Engineer: The surface this minibinder covers is a mostly helical patch on an HTH hxlR-type domain-containing protein from Actinomycetes.

The target sequence is: MSGTNTDVPAVIAHELPNPVPHDELAACPVTDLFRRIGDKWSMLVVIMLGKRPYRYNELHRSIEGVSQRMLTRTLRTLEEDGLVRREVFPSVPPSVEYSLTPLGVSLLEPLSALAEWAVKNATSAVPTR

The starting binder is: SNREEAERIADSALEMMLESARKVVEANGGDPKLKKQFRRLRRKLKGAREFLIEIILAALEAQ

A model of the two together, with the target as the first chain:
């Protein structure tokens, strides 16, 4: 039995390079789809929140190149779309966490299937741009 | 043709996303807020159909 680490959930929720390589993001249909329905950071945020909840500053530190302005906008849009939830926990000071809603989680498997297709069909792609 | 294949892949992916999301709405008793959010998501995904076809087609033609 060959060891397969290409499980569909693993492609989406698996360890991403930090930062994610520019070339790979530009070629992925899942990233491009999220650019259309959100913004260029939407896919990364969804992937990261698919792994676990994050506090705002954790997300900001984990995504190279995103400004606070853009991350706030991305989270707001995802929250408005019902894909992300913001929760305030009673602590001193209060802590705020972001997580995927059940609606957001429901997209992970279909997105993984599309991403898997893209990897299989883009394996010979050498950037010419 | 690659166009027909791109259409099939795009429609399959969109169908999977919408069906998965619809099950969440149904499992939550048709919560009005969740239904509204689902309709918003559905509009965005369906509005992106032609865009999704074009990016899939580009990937097929790069092979």

How do they fit together?

Analyst: The binder's first helix lies along a largely nonpolar target stretch from P102 to W117. Its second also reaches the target's acidic E80 and D81 and the helix spanning P29 to I37. All structures and binding outcomes here are computed, not measured.

Engineer: Binder V24 rests on target P102, Q37 on D81 and G82, F51 on D32 and R36, and A59 on W117. What's the likely effect of V24→Y/Q37→L/F51→G/A59→I?

Analyst: Likely a large loss in binding, with no reliable placement of the binder. Glycine may destabilize the second helix, or tyrosine may crowd target P102, but the four changes can't be separated.

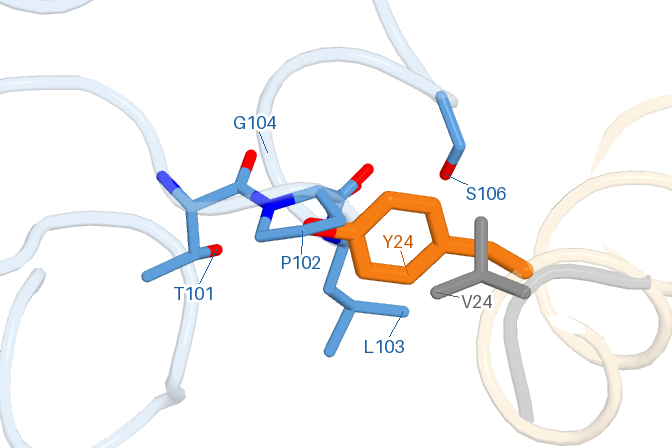
V24→Y laid onto the earlier pose near target P102, L103 and S106, with the old side chain gray, the new one orange and target residues blue. Each close-up shows one of several predicted models, with close polar atoms joined by dashes; the text counts only contacts that most of the models share.

Engineer: Binder A13 meets target L114, L34 and more faintly F38 touch target L103, and R40 forms salt bridges with target E80 and D81. How's binding affected by A13→L/L34→W/F38→V/R40→Y?

Analyst: Very negatively, in the prediction, and no clear binding mode emerges. Losing the positive charge beside two acids is one plausible cause, and added bulk at 13 or 34 is another.

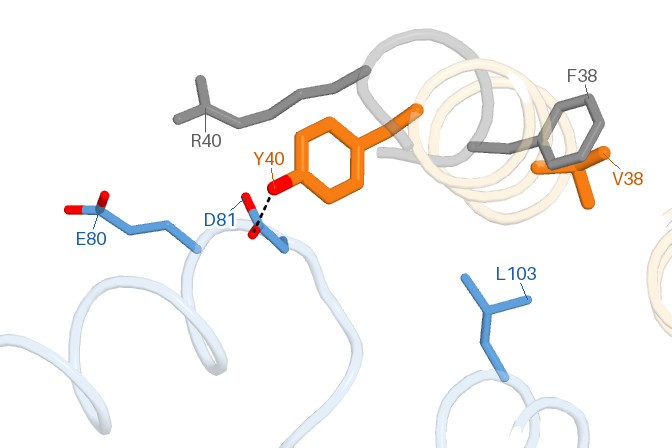
R40→Y and F38→V with target E80, D81 and L103.

Engineer: Binder L52, in the second helix, only grazes target L114. True or false: L52→M weakens binding.

Analyst: True, it's predicted to become much weaker, and the docking turns uncertain. So faint a contact doesn't explain that. Perhaps leucine's branched shape supports packing that flexible methionine can't.

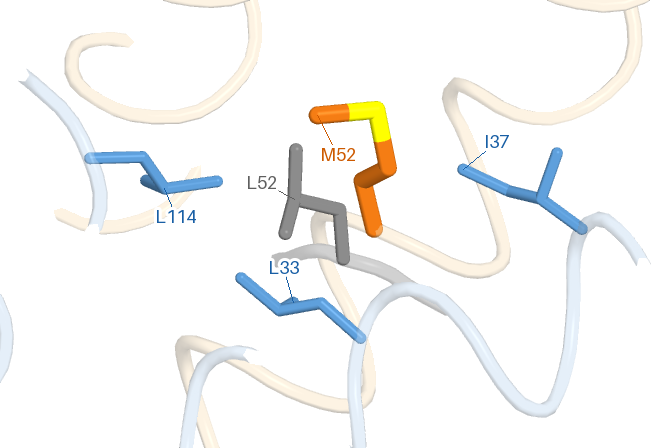
L52→M with target L33, I37 and L114.

Engineer: In the first helix, binder I9 lies against target W117. What impact does I9→V have on binding strength?

Analyst: Predicted binding strength increases, and this design becomes the current lead. Valine still meets W117. Being one carbon smaller, it may fit more comfortably against the ring, though the contacts show no clear cause.

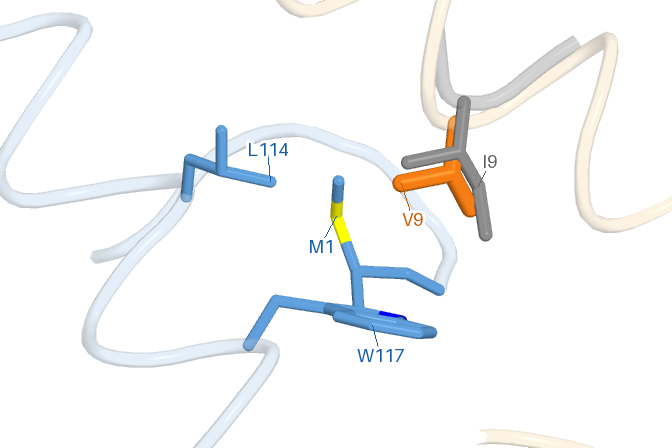
I9→V with target L114 and W117.

Engineer: Binder F51 covers target D32 and R36, while L52 brushes target L114, A62 brushes target T123, and E5 has no regular partner. Does E5→I/F51→R/L52→F/A62→G improve binding?

Analyst: No, it makes predicted binding far worse, leaving no dependable complex. The new arginine could repel target R36, and position 52 has already looked sensitive, but neither change is isolated here.

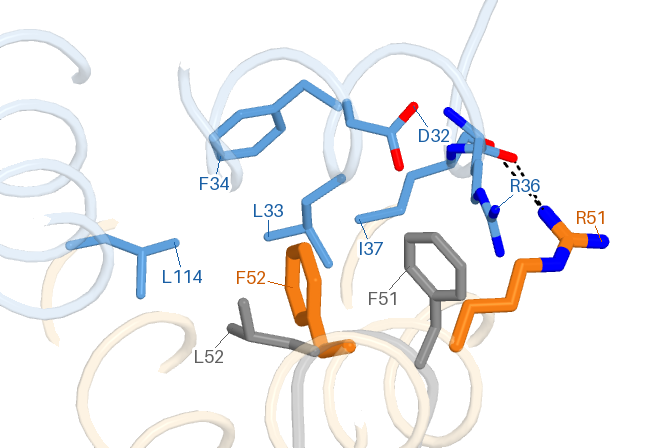
F51→R and L52→F with target D32, L33, R36 and L114.

Engineer: Binder K44 forms a salt bridge with target D81 and a hydrogen bond to the target's I37 backbone. Binder A13 touches target L114, I55 touches target P29 and D32, and K33 makes no lasting contact. Is A13→L/K33→R/K44→N/I55→V worth synthesizing for tighter binding?

Analyst: No, it's expected to bind far worse, and its position on the target is unresolved. Short, neutral asparagine probably can't replace the lysine, although the other changes may contribute.

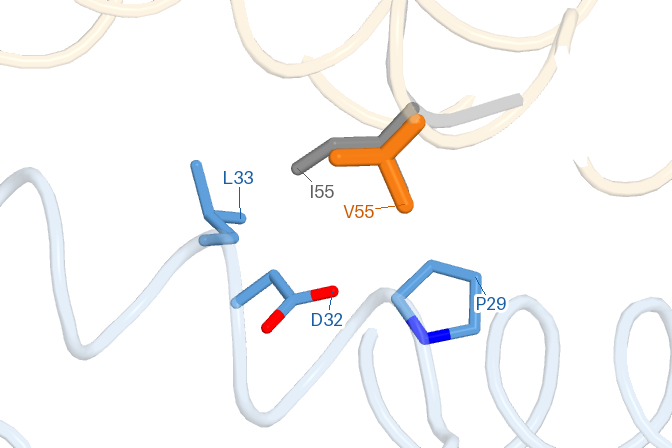
I55→V laid onto the earlier pose, with target P29, D32 and L33.

Engineer: Binder M16, in the first helix, leans on target P110. What's the likely effect of M16→S?

Analyst: Likely a gain in binding, so the current lead now carries V9 and S16. Serine still reaches P110, which suggests the helices pass closely enough here that methionine's length is unnecessary.

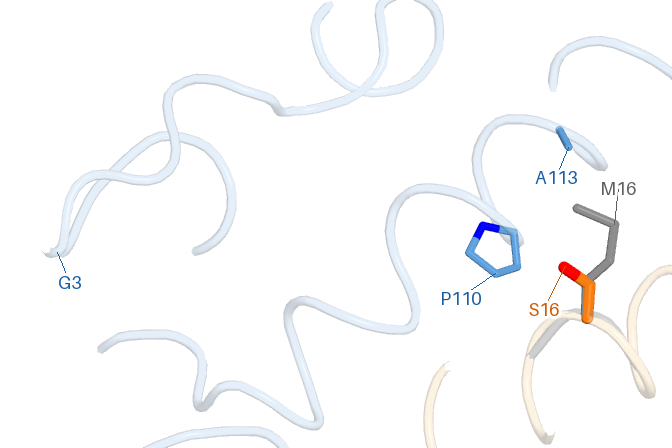
M16→S with target P110 and A113.

Engineer: Binder F51 lays its ring against target D32 and R36. How's binding affected by F51→D?

Analyst: Negatively, as modelled. Aspartate hardly reaches R36 and no longer meets D32, whose like charge may repel it. Binder L41 picks up target L83, and I55 picks up target L33 and R36. However, binder S20 and K44 lose their hydrogen bonds to the target backbone, and M17 leaves target L33.

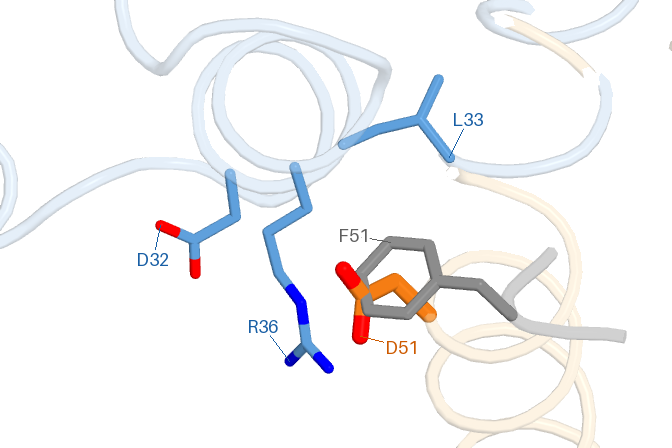
F51→D with target D32, L33 and R36.

Engineer: In the current lead, M17 nestles among target L33, L107, P110 and L111. Binder A13 meets target L114, I56 meets target W117, and L52 skims target P29, L33 and L114. True or false: A13→L/M17→I/L52→M/I56→H weakens binding.

Analyst: True, predicted binding is much weaker, with no convincing arrangement of the pair. L52→M was damaging alone and may suffice to explain it. A13→L recurs in poorly performing designs, but always in company, so its own effect is unknown.

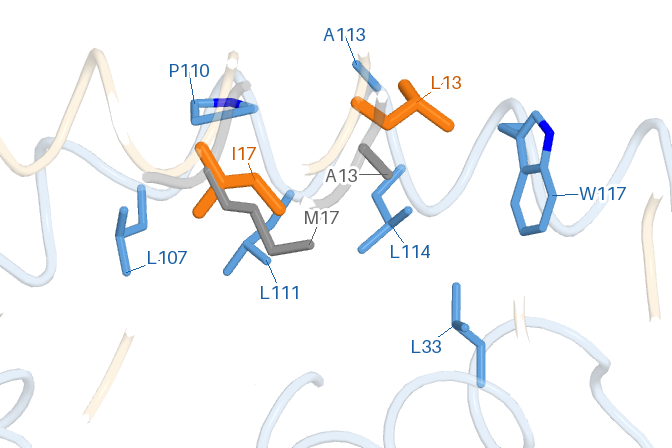
M17→I and A13→L with target L107, P110, L111 and L114.

Engineer: Binder K44 links target D81 and the target's I37 backbone. What impact does K44→A alone have?

Analyst: Computed binding strength decreases sharply, and the binder can't be placed with confidence. Alanine's side chain offers neither the salt bridge nor the hydrogen bond, so the lysine probably anchors the second helix through both charge and reach.

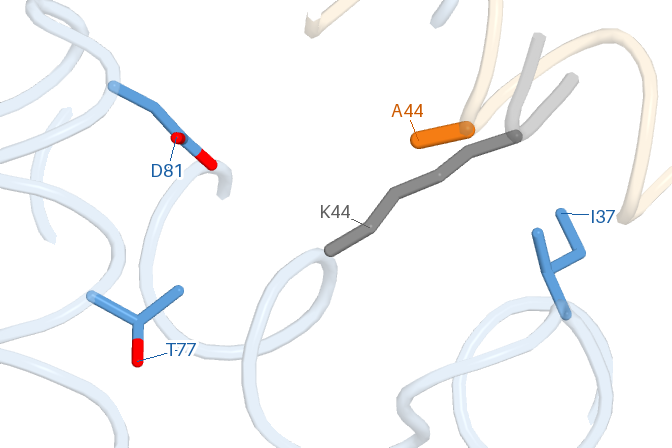
K44→A with target I37, T77 and D81.

Engineer: One helical turn along, binder A48 lightly touches target L33, R36 and I37. Does A48→V improve binding?

Analyst: No, it makes modelled binding far worse, without a trustworthy pose. Light contact needn't mean spare room. Valine's extra methyl groups may push the helices apart, and it also favors a helix less than alanine does.

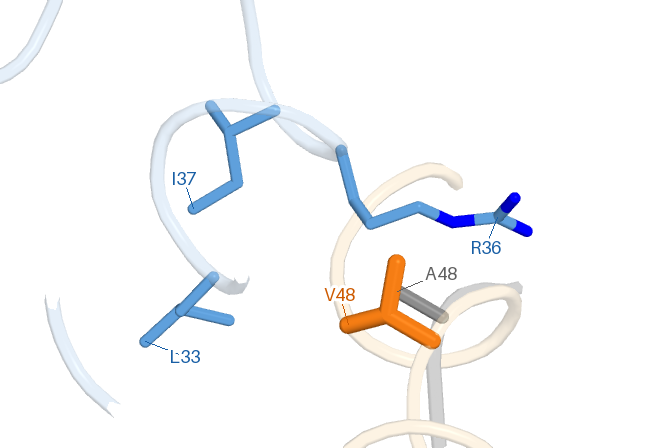
A48→V with target L33, R36 and I37.

Engineer: Binder M17 sits among target L33, L107, P110 and L111, and A21 just reaches target L103 and S106. Binder I55 rests on target P29 and D32, while A59 now lacks a steady contact. Is M17→L/A21→L/I55→A/A59→I worth synthesizing for tighter binding?

Analyst: Yes, likely worth it. Predicted binding improves, and all four changes join the current lead. Binder L17 keeps its predecessor's partners except L33, L21 settles on target L103 and L107, A55 retains target P29 and D32, and I59 spans target P29, W117, A118 and N121.

Elsewhere, binder L45 gains target L33, L41 trades target L107 for D81 and L83, and S16 leaves target P110. The larger side chains at 21 and 59 plausibly bury nonpolar surface that alanine left uncovered, but no single change can take the credit.

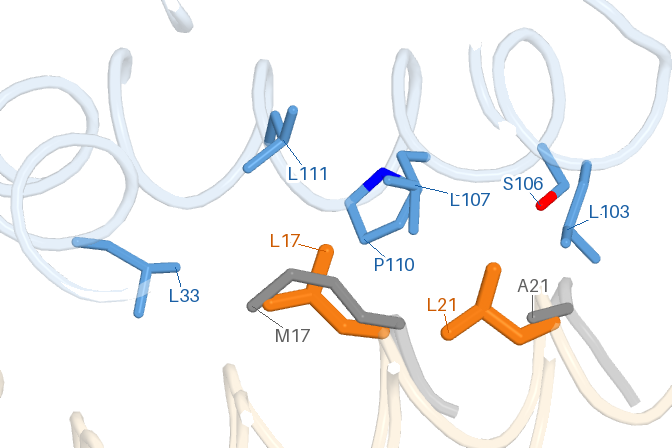
M17→L and A21→L with target L33, L103, L107, P110 and L111.

Engineer: Binder L45, in the second helix, now contacts target L33 and I37. What's the likely effect of L45→F?

Analyst: Likely no real change, so L45 stays. Phenylalanine meets target I37 and L107, binder L17 gains target I37, and hydrogen bonds form from binder Q37 to the target's E80 backbone and from the binder's F51 backbone to target R36. Meanwhile, binder K44 loses its hold on target I37, and L34 leaves target L103. The gains and losses seem to cancel.

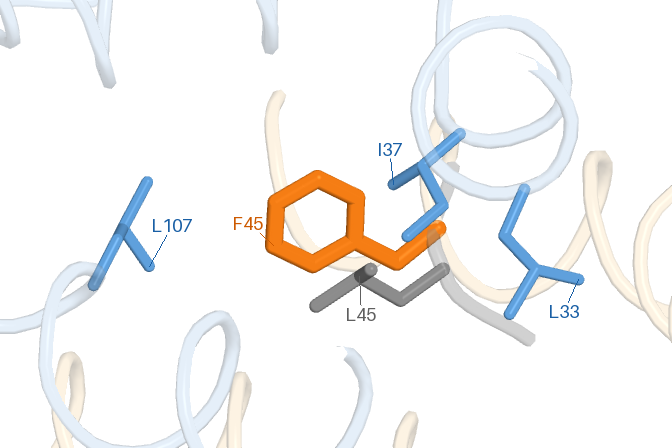
L45→F with target L33, I37 and L107.

Engineer: Binder Q37 lies against target D81 and G82, where a helix gives way to a loop. How's binding affected by Q37→N?

Analyst: It isn't, really, according to the prediction. Asparagine touches target D81 and L103, while binder L52 slips off target P29. Either amide seems acceptable here, and the current lead keeps glutamine.

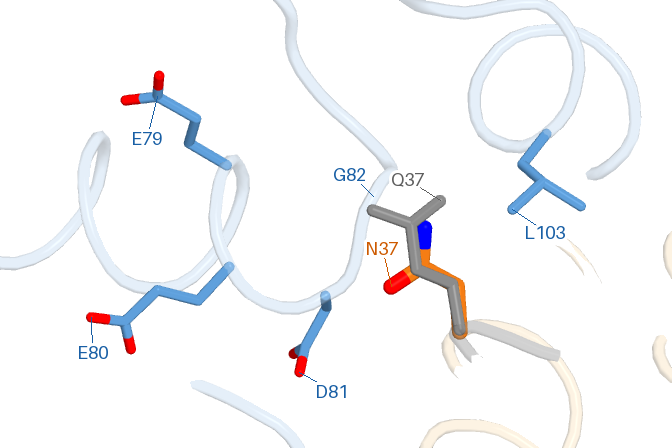
Q37→N with target D81, G82 and L103.

Engineer: Binder A58, late in the second helix, has no consistent target contact. True or false: A58→E weakens binding.

Analyst: False; its predicted binding barely shifts. Glutamate finds no steady partner either, presumably because it faces solvent. The change isn't carried forward.

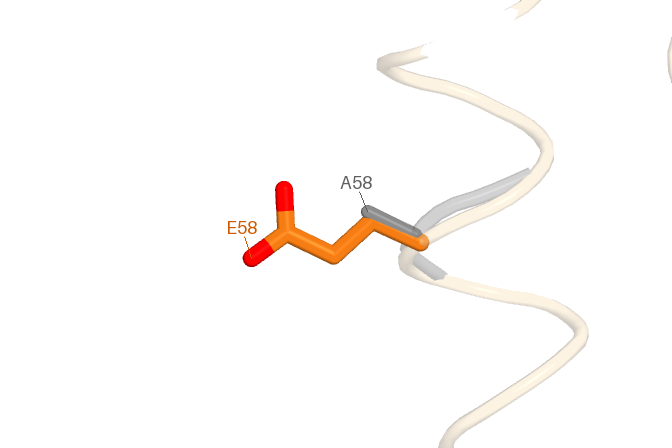
A58→E, with no target residue near enough to draw.

Engineer: Binder L17 contacts target L107, P110 and L111, and L41 contacts target D81, L83 and L103. Binder A55 meets target P29 and D32, and I59 meets target P29, W117, A118 and N121. What impact does L17→W/L41→N/A55→Q/I59→M have?

Analyst: Expected binding strength falls steeply, and no well-defined complex is predicted. Tryptophan may be too large for its site, and asparagine puts a polar group against target leucines. With four interface positions changed together, the cause stays uncertain.

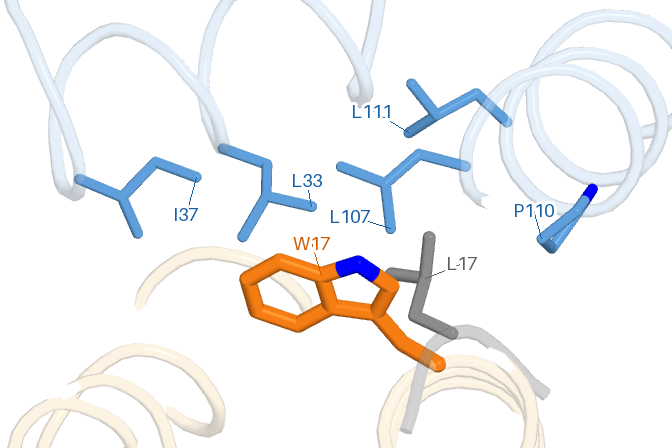
L17→W laid onto the earlier pose, with target L33, L107, P110 and L111.

Engineer: Binder F51 still rests on target D32 and R36. Does F51→V improve binding?

Analyst: No, it's predicted to be roughly neutral, and F51 stays. Valine keeps both contacts. Given the loss with aspartate in an earlier lead, this suggests that nonpolar contact matters more here than an aromatic ring.

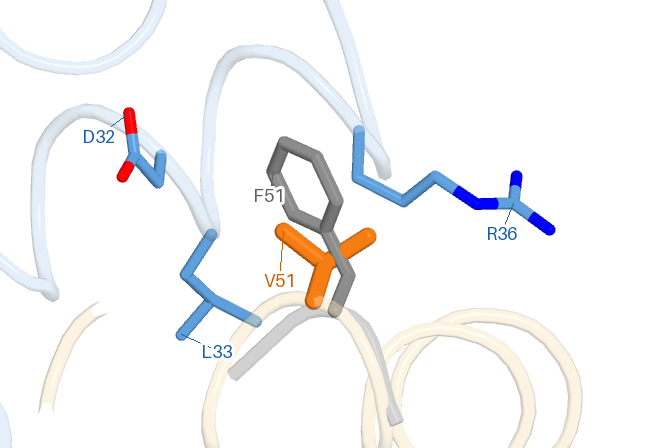
F51→V with target D32, L33 and R36.

Engineer: Which design comes out best overall?

Analyst: The one carrying I9→V/M16→S/M17→L/A21→L/I55→A/A59→I. It's predicted to bind far better than the start, and its interface is modelled with confidence.

Its sequence is: SNREEAERVADSALESLLESLRKVVEANGGDPKLKKQFRRLRRKLKGAREFLIEAILAILEAQ

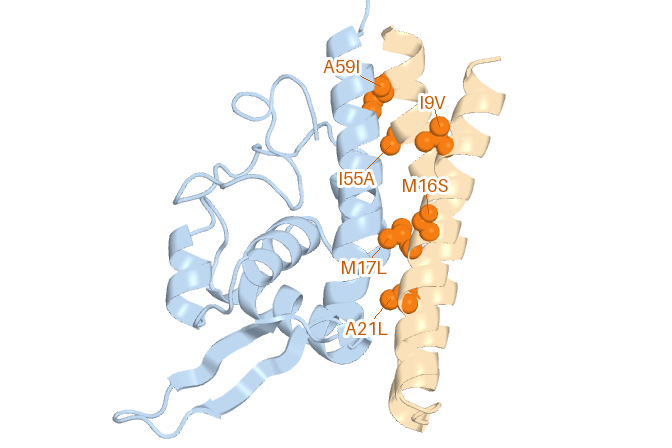
The whole final complex, with the target pale blue, the binder pale orange and side chains that differ from the start as orange spheres.

Engineer: What does this target want from a binder?

Analyst: The predictions favor nonpolar side chains sized to their sites. Binder L17 and L21 cover the target patch of L103, L107, P110 and L111, while binder V9, I56, I59 and L60 gather around target W117. Support for L17, L21, A55 and I59 comes only as a set. Smaller can be better, with valine preferred to isoleucine at binder position 9, serine to methionine at 16, and alanine to valine at 48.

They also favor a long, positive side chain at binder position 44, where lysine ties target D81 to the target's I37 backbone. Binder R40 adds salt bridges nearby, though it's never changed alone. Leucine suits position 52, and 51 accepts phenylalanine or valine, while 37, 45 and 58 tolerate the alternatives tried.

The predictions argue against cutting back binder K44, enlarging A48, swapping L52 for methionine, or placing an acid at 51 beside target D32.